Client: The target is thiamine-phosphate synthase from Helicobacter pylori.

Target sequence: MFDANCLKLMFVAGSQDFYHIKGGKNDRINALLDALELALQSKITAFQFRQKGDLALQDPIEIKQLALECQKLCQKYGAPFIVNDEVQLALELKADGVHVGQEDMAIEEVMALCKKRLFIGLSVNTLEQALKVRHLDGVAYFGVGPIFPTQSKKDKQVVGVELLKKIKDSGIKKPLIAIGGITAHNASKLREYGGIAVISAITQAKDKALAVGKLLKNA

Starting binder: SDEDEEEFARQFTSEEQVRLLRFMRKLNSRAERGERGDGEVSEDDPPEDKRLFRQHQDFLRRRGLEGLSIEEKLRYAGMIALRFRQ

In silico complex, binder last:
């Protein structure tokens, strides 16, 4: 069951986001799992499993095992577990939600496959996109970004805080989550528009518990 | 067999299963870096981690699988967890 309060602080990550850790893939996997558990203990409100990019795992079996480990940690601490892009993986694991973008499976097909078994987040990058889908009851929330410049999605055009404002001003009532370049420093600029999702603000922090605490205070 | 694997999976709580997999991944990482032998535990490893790992090794020994590398043991444990998840 979707609860929009889970959007307050969503941690988004995969093993690739620990590229700063010396060693091999198992070292990056361990770093992800350690960071996720610490973030959960520090009261993040949701986790989105995102395994893509140059250092991401390539073996489907390894990806599924890692997703299961992340899911079990989320279950231990009572936070929703969301799968990025991979609808079939989300269904197979019985994830709490799936998040898709404009270049993934068509939203109507995602809705048909999920059939209220898991909630759906959809990225929107323009006001036009948001307006086209604003009435889809099967979409639980919109992801909006990248808000600020970020290395995690360096090929994406920055949409800025202005898009969040435009979506709210249009009367769209769908819950929003902002993503892209969000830090404890700039998070307060987003408070009135909805929740926040972060990658590097947690994965790259030296003191991850402190980082989560600062993000929650400013969200 | 499936029955034996299911019975083994039921011996672990969800938390213990996560803890076992993470410990085995730690052992695999040590072996990859050359810091210890394959699957070698340290005296300093947490007693609960060692207990869970011993339970898994006993299960593998009963099935004639004690010769698997730590990477293979980890993969097998992960596949059991996926197969018999709640």
């Amino acid at each position: 069951m979707f609860d929009a309060n889970c959007l307050k602080l969503m941690f988004v990550a995969g093993s690739q986001d620990f590229y700063h850790i010396k060693g091999g893939k198992n070292d990056r996997i361990n770093a992800l799992l350690d960071a996720l558990e610490l973030a959960l203990q520090s009261k993040i409100t949701a986790f989105q499993f995102r395994q893509k990019g140059d250092l991401a795992l390539q073996d489907p079996i390894e990806i599924k095992q890692l997703a299961l480990e992340c899911q079990k940690l989320c279950q231990k601490y009572g936070a929703p577990f969301i799968v990025n892009d991979e609808v079939q993986l989300a269904l197979e694991l019985k994830a709490d939600g799936v998040h898709v973008g404009q270049e993934d499976m068509a939203i109507e097909e995602v809705m048909a496959l999920c059939k209220k078994r898991l909630f759906i987040g959809l990225s929107v990058n323009t006001l036009e996109q948001a307006l086209k889908v604003r009435h889809l009851d099967g979409v639980a929330y919109f992801g909006v970004g990248p808000i600020f410049p970020t290395q995690s999605k360096k090929d994406k055009q920055v949409v800025g805080v202005e898009l969040l404002k435009k979506i709210k001003d249009s009367g769209i009532k769908k819950p929003l989550i902002a993503i892209g370049g969000i830090t404890a420093h700039n998070a307060s600029k987003l408070r009135e528009y909805g929740g926040i999702a972060v990658i590097s603000a947690i994965t790259q922090a030296k003191d991850k518990a402190l980082a989560v605490g600062k993000l929650l205070k400013n969200a | 067999s499936d029955e034996d694997e299911e019975e083994f999976a039921r011996q672990f709580t969800s938390e213990e299963q996560v803890r076992l997999l993470r410990f085995m991944r730690k052992l695999n990482s040590r072996a990859e870096r050359g810091e210890r032998g394959d699957g070698e535990v340290s005296e300093d490893d947490p007693p609960e981690d060692k207990r869970l790992f011993r339970q898994h090794q006993d299960f593998l020994r009963r099935r004639g699988l004690e010769g698997l590398s730590i990477e293979e043991k980890l993969r097998y444990a992960g596949m059991i967890a996926l197969r018999f998840r709640q």

Consultant: All structures and outcomes here come from comparing computed predictions, not from measurements.

Client: The first round changes binder Pro46 to Asp and Met79 to Glu. Pro46, in a loop, has no stable target contact, and Met79, in helix 4, grazes target Gln65. Does the binder stick better?

Consultant: No, predicted binding is worse. Asp46 makes no lasting contact either, and Glu79 only brushes target Ile61 and Gln65. Binder Arg22 gains a backbone hydrogen bond to target Asn30, while binder Glu32 loses its bond to target Asn26. A looser loop or the added charge could be responsible. The start remains our baseline.

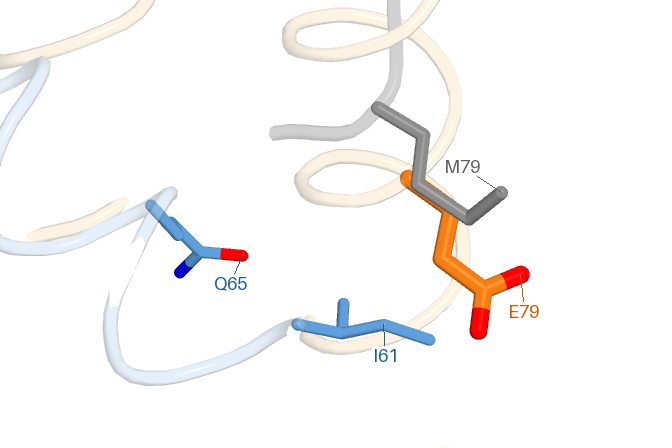
Binder Met79 to Glu, with the old side chain gray, the new one orange, and target Ile61 and Gln65 blue. Here and below, any dashes link polar atoms that lie close in one sampled model; the text follows the consensus of the predictions, so the two can differ.

Client: Binder Gln17, in helix 2, hydrogen-bonds to target Lys72. How does Gln17 to Asp compare with the baseline?

Consultant: Its predicted affinity falls short. Asp17 holds no lasting contact, and binder Arg85 loses its hydrogen bond to the backbone of target Glu92. Despite its complementary charge, aspartate is probably too short to reach the lysine.

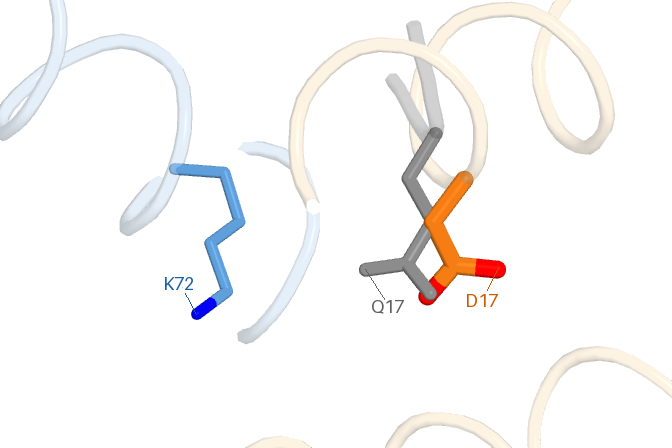
Binder Gln17 to Asp, beside target Lys72.

Client: Binder Leu21, in helix 2, rests against target Glu69. Does Leu21 to Lys undermine the baseline?

Consultant: Yes, the predicted loss is severe, and no reliable binding arrangement emerges. Lysine might seem a natural partner for glutamate, but this position probably depends on leucine's nonpolar packing.

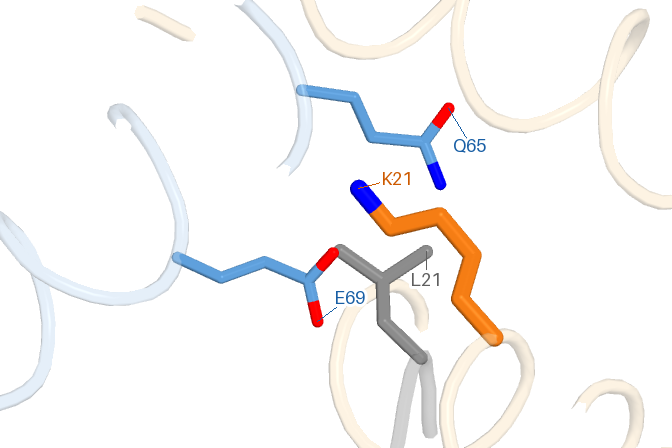
Binder Leu21 to Lys, with target Gln65 and Glu69.

Client: Binder Glu66 lies in a loop with no regular target contact. Does Glu66 to Asp improve binding?

Consultant: No, modelled binding gets worse. Asp66 keeps the charge and also stays off the target, so the contacts don't explain the loss.

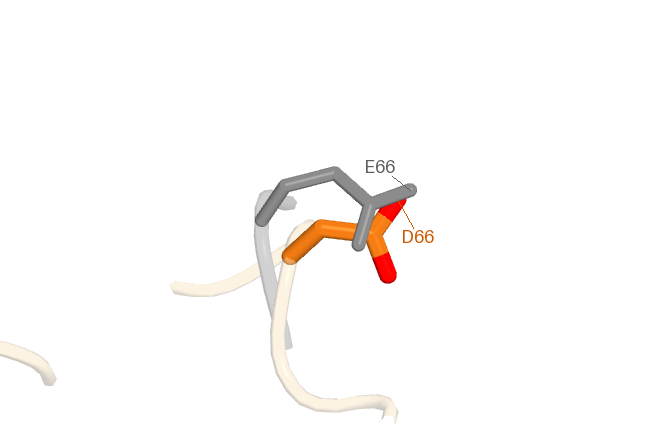
Binder Glu66 to Asp, with no target residue near enough to draw.

Client: The next round combines binder Met79 to Gln and Arg85 to Asn. Met79 grazes target Gln65, while Arg85, in a loop, lies against target Leu68 and bonds to the backbone of target Glu92. How does this variant compare with the baseline?

Consultant: Its predicted affinity matches closely, and neither substitution is kept. Gln79 packs against target Ile61, while Asn85 stays against target Leu68 and hydrogen-bonds to target Lys72. The new contacts may offset the lost bond.

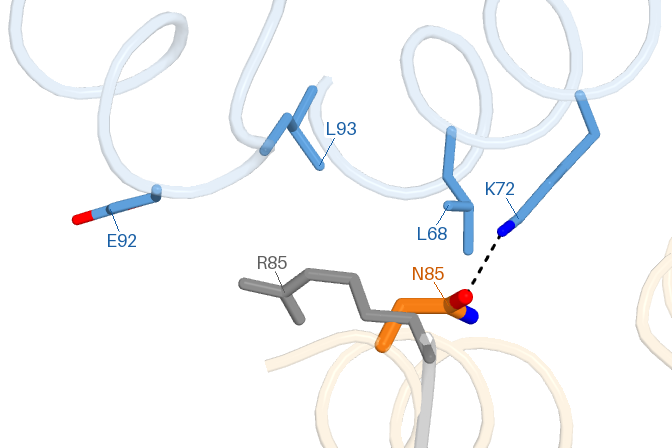
Binder Arg85 to Asn, with target Leu68, Lys72, Glu92 and Leu93.

Client: Binder Leu74, in helix 4, lacks a consistent target contact. Does Leu74 to Ile undermine the baseline?

Consultant: No, it brings a large gain in predicted affinity and becomes the new baseline. Ile74 only skims target Asn26, but helix 2 gains contacts: binder Val18 meets target Glu69, and binder Arg22 adds packing and a backbone hydrogen bond with target Asn30. Binder Glu32 and Arg33 lose their respective links to target Asn26 and Asp27. Isoleucine branches closer to the backbone, which may adjust how the helices sit together.

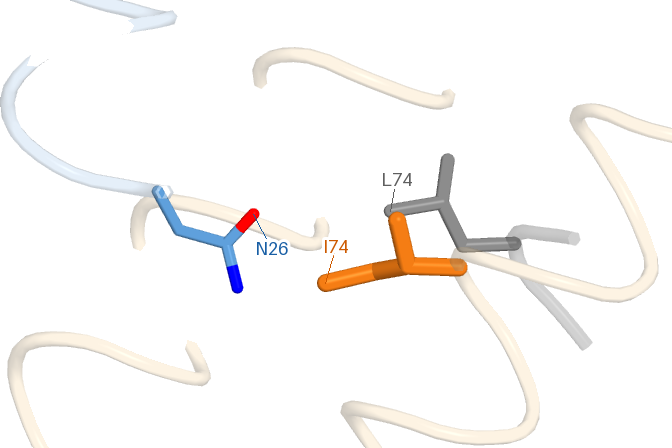
Binder Leu74 to Ile, beside target Asn26.

Client: In binder helix 2, Glu15 packs and forms a salt bridge with target Lys76, and Asn28 grazes target Asn26. Do Glu15 to Ile and Asn28 to Ala make the binder stick better?

Consultant: Yes, predicted binding improves, and both are kept. Ile15 lies against target Lys76 without the salt bridge, Ala28 still grazes target Asn26, and binder Glu71 gains a hydrogen bond to that asparagine. Isoleucine may suit the lysine's hydrocarbon stem, and alanine favors helices, but the credit cannot be divided.

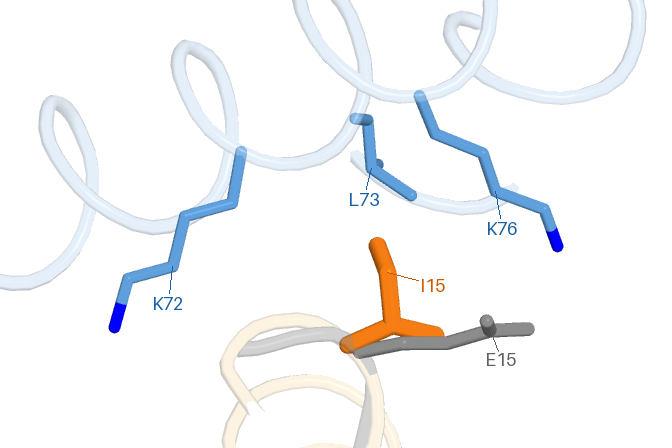
Binder Glu15 to Ile, with target Lys72, Leu73 and Lys76.

Client: Binder Lys26, in helix 2, lightly touches target Asn30. How does Lys26 to Val compare with the baseline?

Consultant: Computed binding stays roughly where it was, so Lys26 remains. Valine makes the same light contact, while binder Arg22 loses its packing with target Leu33 and its salt bridge to target Glu37, apparently at little cost.

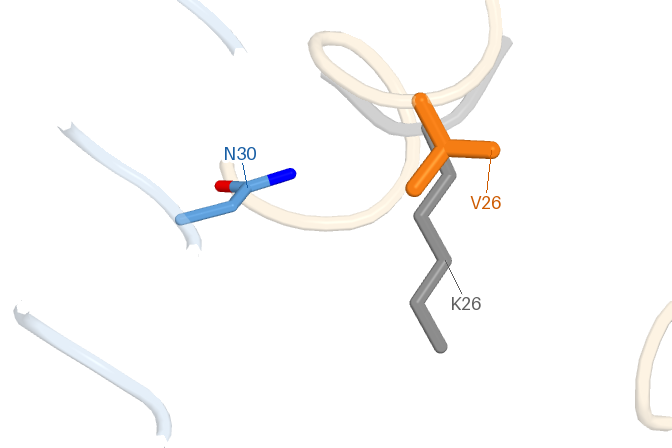
Binder Lys26 to Val, beside target Asn30.

Client: Binder Ala81, in helix 4, just reaches target Leu68 and Lys72. Does Ala81 to Phe undermine what the baseline does well?

Consultant: No, it is predicted to build on it and is carried forward. Phe81 still touches both residues only lightly. The ring may cover some nonpolar surface, but the contacts offer no clear explanation.

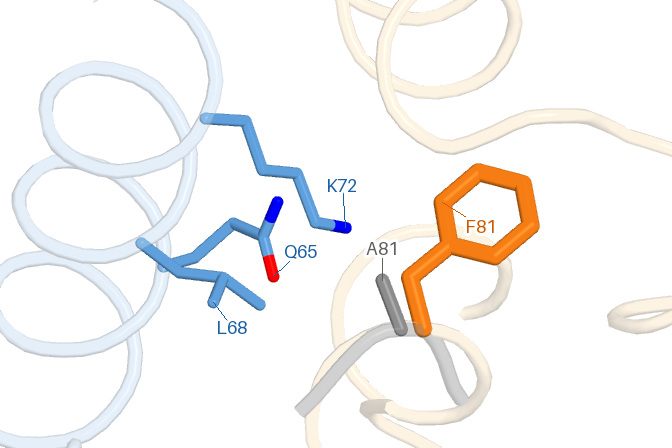
Binder Ala81 to Phe, with target Gln65, Leu68 and Lys72.

Client: Binder Leu21 rests on target Glu69, and binder Arg75, in helix 4, forms salt bridges with target Asp59 and Glu62. Do Leu21 to Asn and Arg75 to Gln tighten binding?

Consultant: No, predicted binding drops sharply. The binder sits differently, and neither new residue keeps hold of the target. Nonpolar packing and charge pairing vanish together, so this round cannot separate their effects.

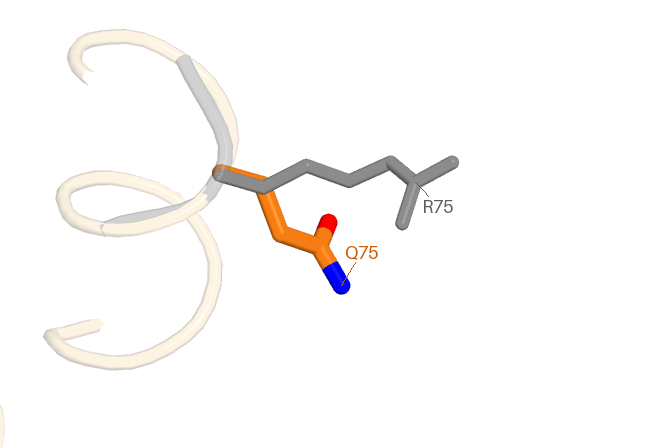
Binder Arg75 to Gln, with the old binder overlaid on the new pose and no target residue near enough to draw.

Client: Starting from those same contacts, how does binder Leu21 to Tyr plus Arg75 to Val compare with the baseline?

Consultant: Its modelled affinity falls far short. Again the binder shifts, and neither position maintains contact. Tyrosine may be too bulky for leucine's place, though valine could contribute to the loss.

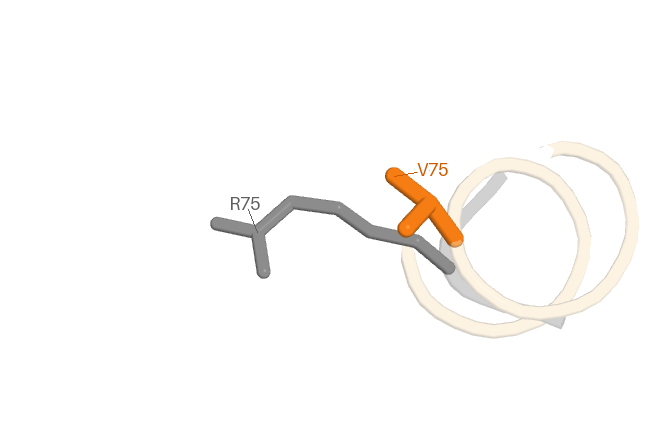
Binder Arg75 to Val, with the old binder overlaid on the new pose and no target residue within drawing range.

Client: Does binder Arg75 to Asn alone undermine the baseline, given the arginine's bridges to target Asp59 and Glu62?

Consultant: No, it keeps pace in predicted affinity, though it is not adopted. Asn75 merely brushes target Glu62, so the bridges seem dispensable. That points to losing Leu21 as the likelier problem in the previous two rounds.

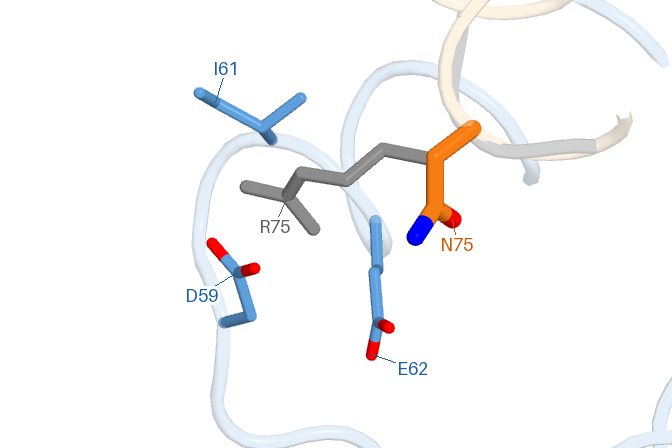
Binder Arg75 to Asn, with target Asp59, Ile61 and Glu62.

Client: Binder Ser14, in helix 2, sits against target Lys72. Does Ser14 to Trp make the binder stick better?

Consultant: No, the predicted loss is large. Trp14 still meets that lysine, but binder Ile15 loses its packing with target Leu73, as does binder Arg22 with target Asn30. The big ring probably disturbs how helix 2 lies.

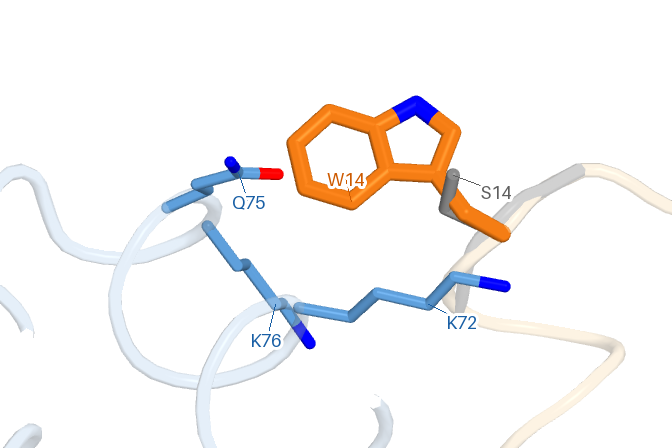
Binder Ser14 to Trp, with target Lys72, Gln75 and Lys76.

Client: Binder Glu32, in helix 2, sits near the like charge of target Asp27, and binder Phe81 skims target Leu68 and Lys72. How does Glu32 to Ala plus Phe81 to Val compare?

Consultant: Predicted binding is much worse than the baseline's, with no dependable placement of the binder. Valine removes the ring and suits helices poorly, which may outweigh any relief of repulsion, but neither substitution is isolated.

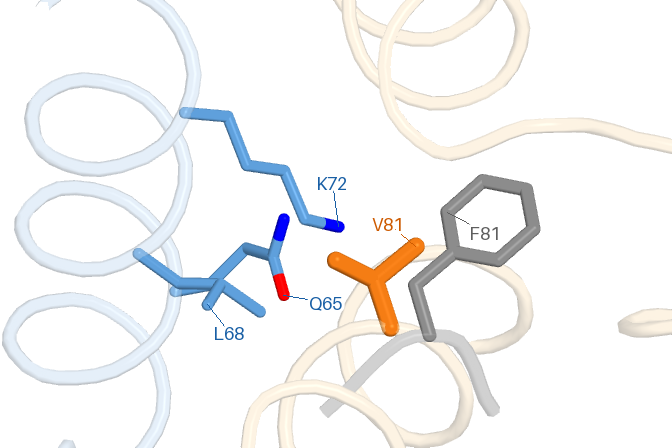
Binder Phe81 to Val, overlaid on the earlier design's pose, with target Gln65, Leu68 and Lys72.

Client: With binder Glu32 near target Asp27, and binder Arg75 bridging target Asp59 and Glu62, do Glu32 to Arg and Arg75 to Asp undermine the baseline?

Consultant: Yes, computed affinity falls. Arg32 packs against target Gly23 and forms a salt bridge with target Asp27, but Asp75 puts negative charge beside target Glu62. Since neutral asparagine is tolerated there, repulsion is a plausible cause.

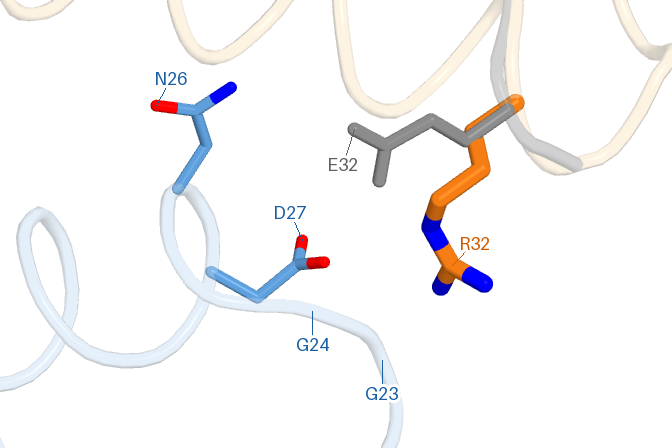
Binder Glu32 to Arg, with target Gly23, Gly24, Asn26 and Asp27.

Client: Back at binder Ser14, against target Lys72, does Ser14 to Gln improve binding?

Consultant: No, predicted binding is roughly unchanged, and Ser14 stays. Gln14 preserves the contact, suggesting that a flexible side chain fits where a bulky ring does not.

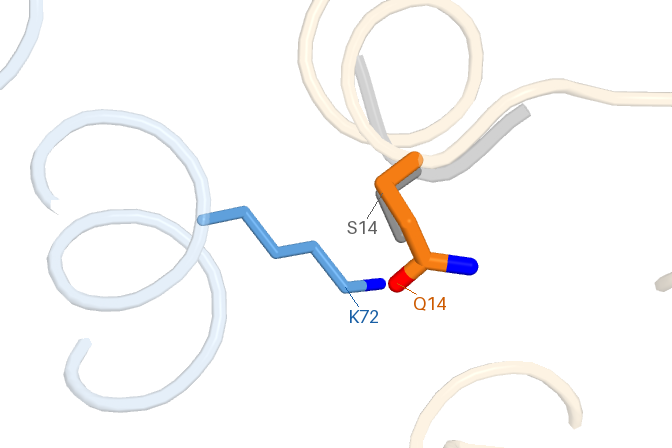
Binder Ser14 to Gln, beside target Lys72.

Client: Binder Glu32 neighbors target Asp27, and binder Leu82, in helix 4, packs against target Lys64 and Leu68. How does Glu32 to Met plus Leu82 to Pro compare with the baseline?

Consultant: Its binding is expected to be far weaker. The binder moves, and neither new residue has a stable contact. Proline probably disrupts the helix as well as removing leucine's packing, although methionine's share is unknown.

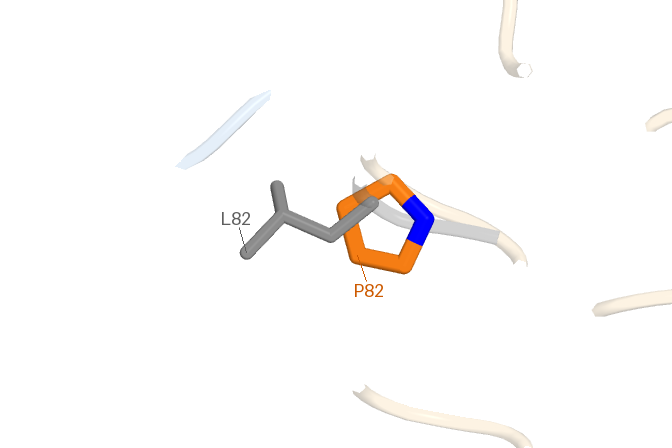
Binder Leu82 to Pro, with the old binder overlaid on the new pose and no target residue close enough to show.

Client: Binder Glu71, in helix 4, hydrogen-bonds to target Asn26. Does Glu71 to Leu undermine the baseline?

Consultant: No, predicted affinity is about the same, and the baseline stands. Leu71 only grazes the asparagine, suggesting that the bond contributes little.

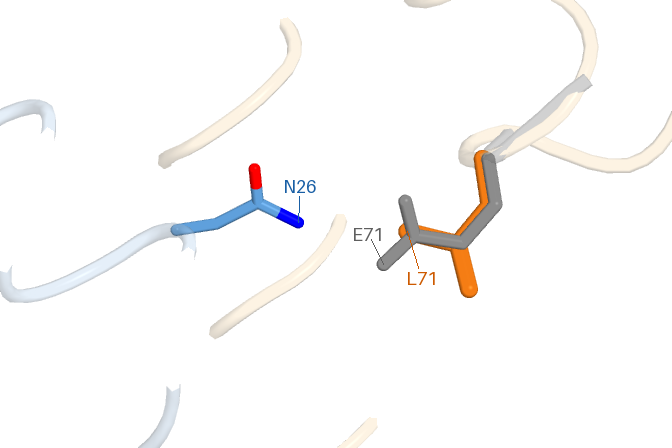
Binder Glu71 to Leu, beside target Asn26.

Client: Which design is best overall?

Consultant: The one carrying Leu74 to Ile, Glu15 to Ile, Asn28 to Ala and Ala81 to Phe. It is predicted to bind far better than the start, with a confidently modelled interface.

Its sequence: SDEDEEEFARQFTSIEQVRLLRFMRKLASRAERGERGDGEVSEDDPPEDKRLFRQHQDFLRRRGLEGLSIEEKIRYAGMIFLRFRQ

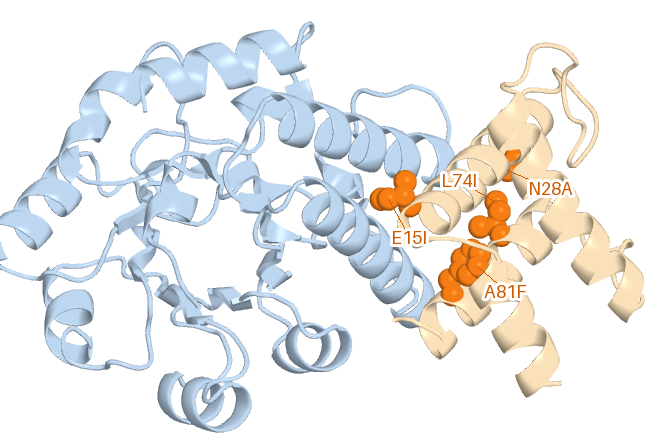
The final complex, with the target pale blue, the binder pale orange, and side chains that differ from the start as orange spheres.

Client: What does this target want from a binder?

Consultant: The predictions favor nonpolar side chains on binder helix 2, with Ile15, Val18 and especially Leu21 along the target's Glu69, Lys72, Leu73 and Lys76. Long polar side chains accompany them: binder Gln17 reaches target Lys72, binder Arg22 pairs with target Asp34 and Glu37, and binder Arg25 with target Glu69. In helix 4 they favor Ile74 and Phe81, despite their light contacts, while binder Leu82 and the nearby Arg85 cover target Leu68.

Binder positions 26, 71 and 75 tolerate some change. The predictions argue against replacing Leu21, shortening Gln17 or Glu66 to aspartate, or placing a large ring at 14. Less certainly, because those substitutions come in pairs, they disfavor negative charge at 75, valine at 81 and proline at 82.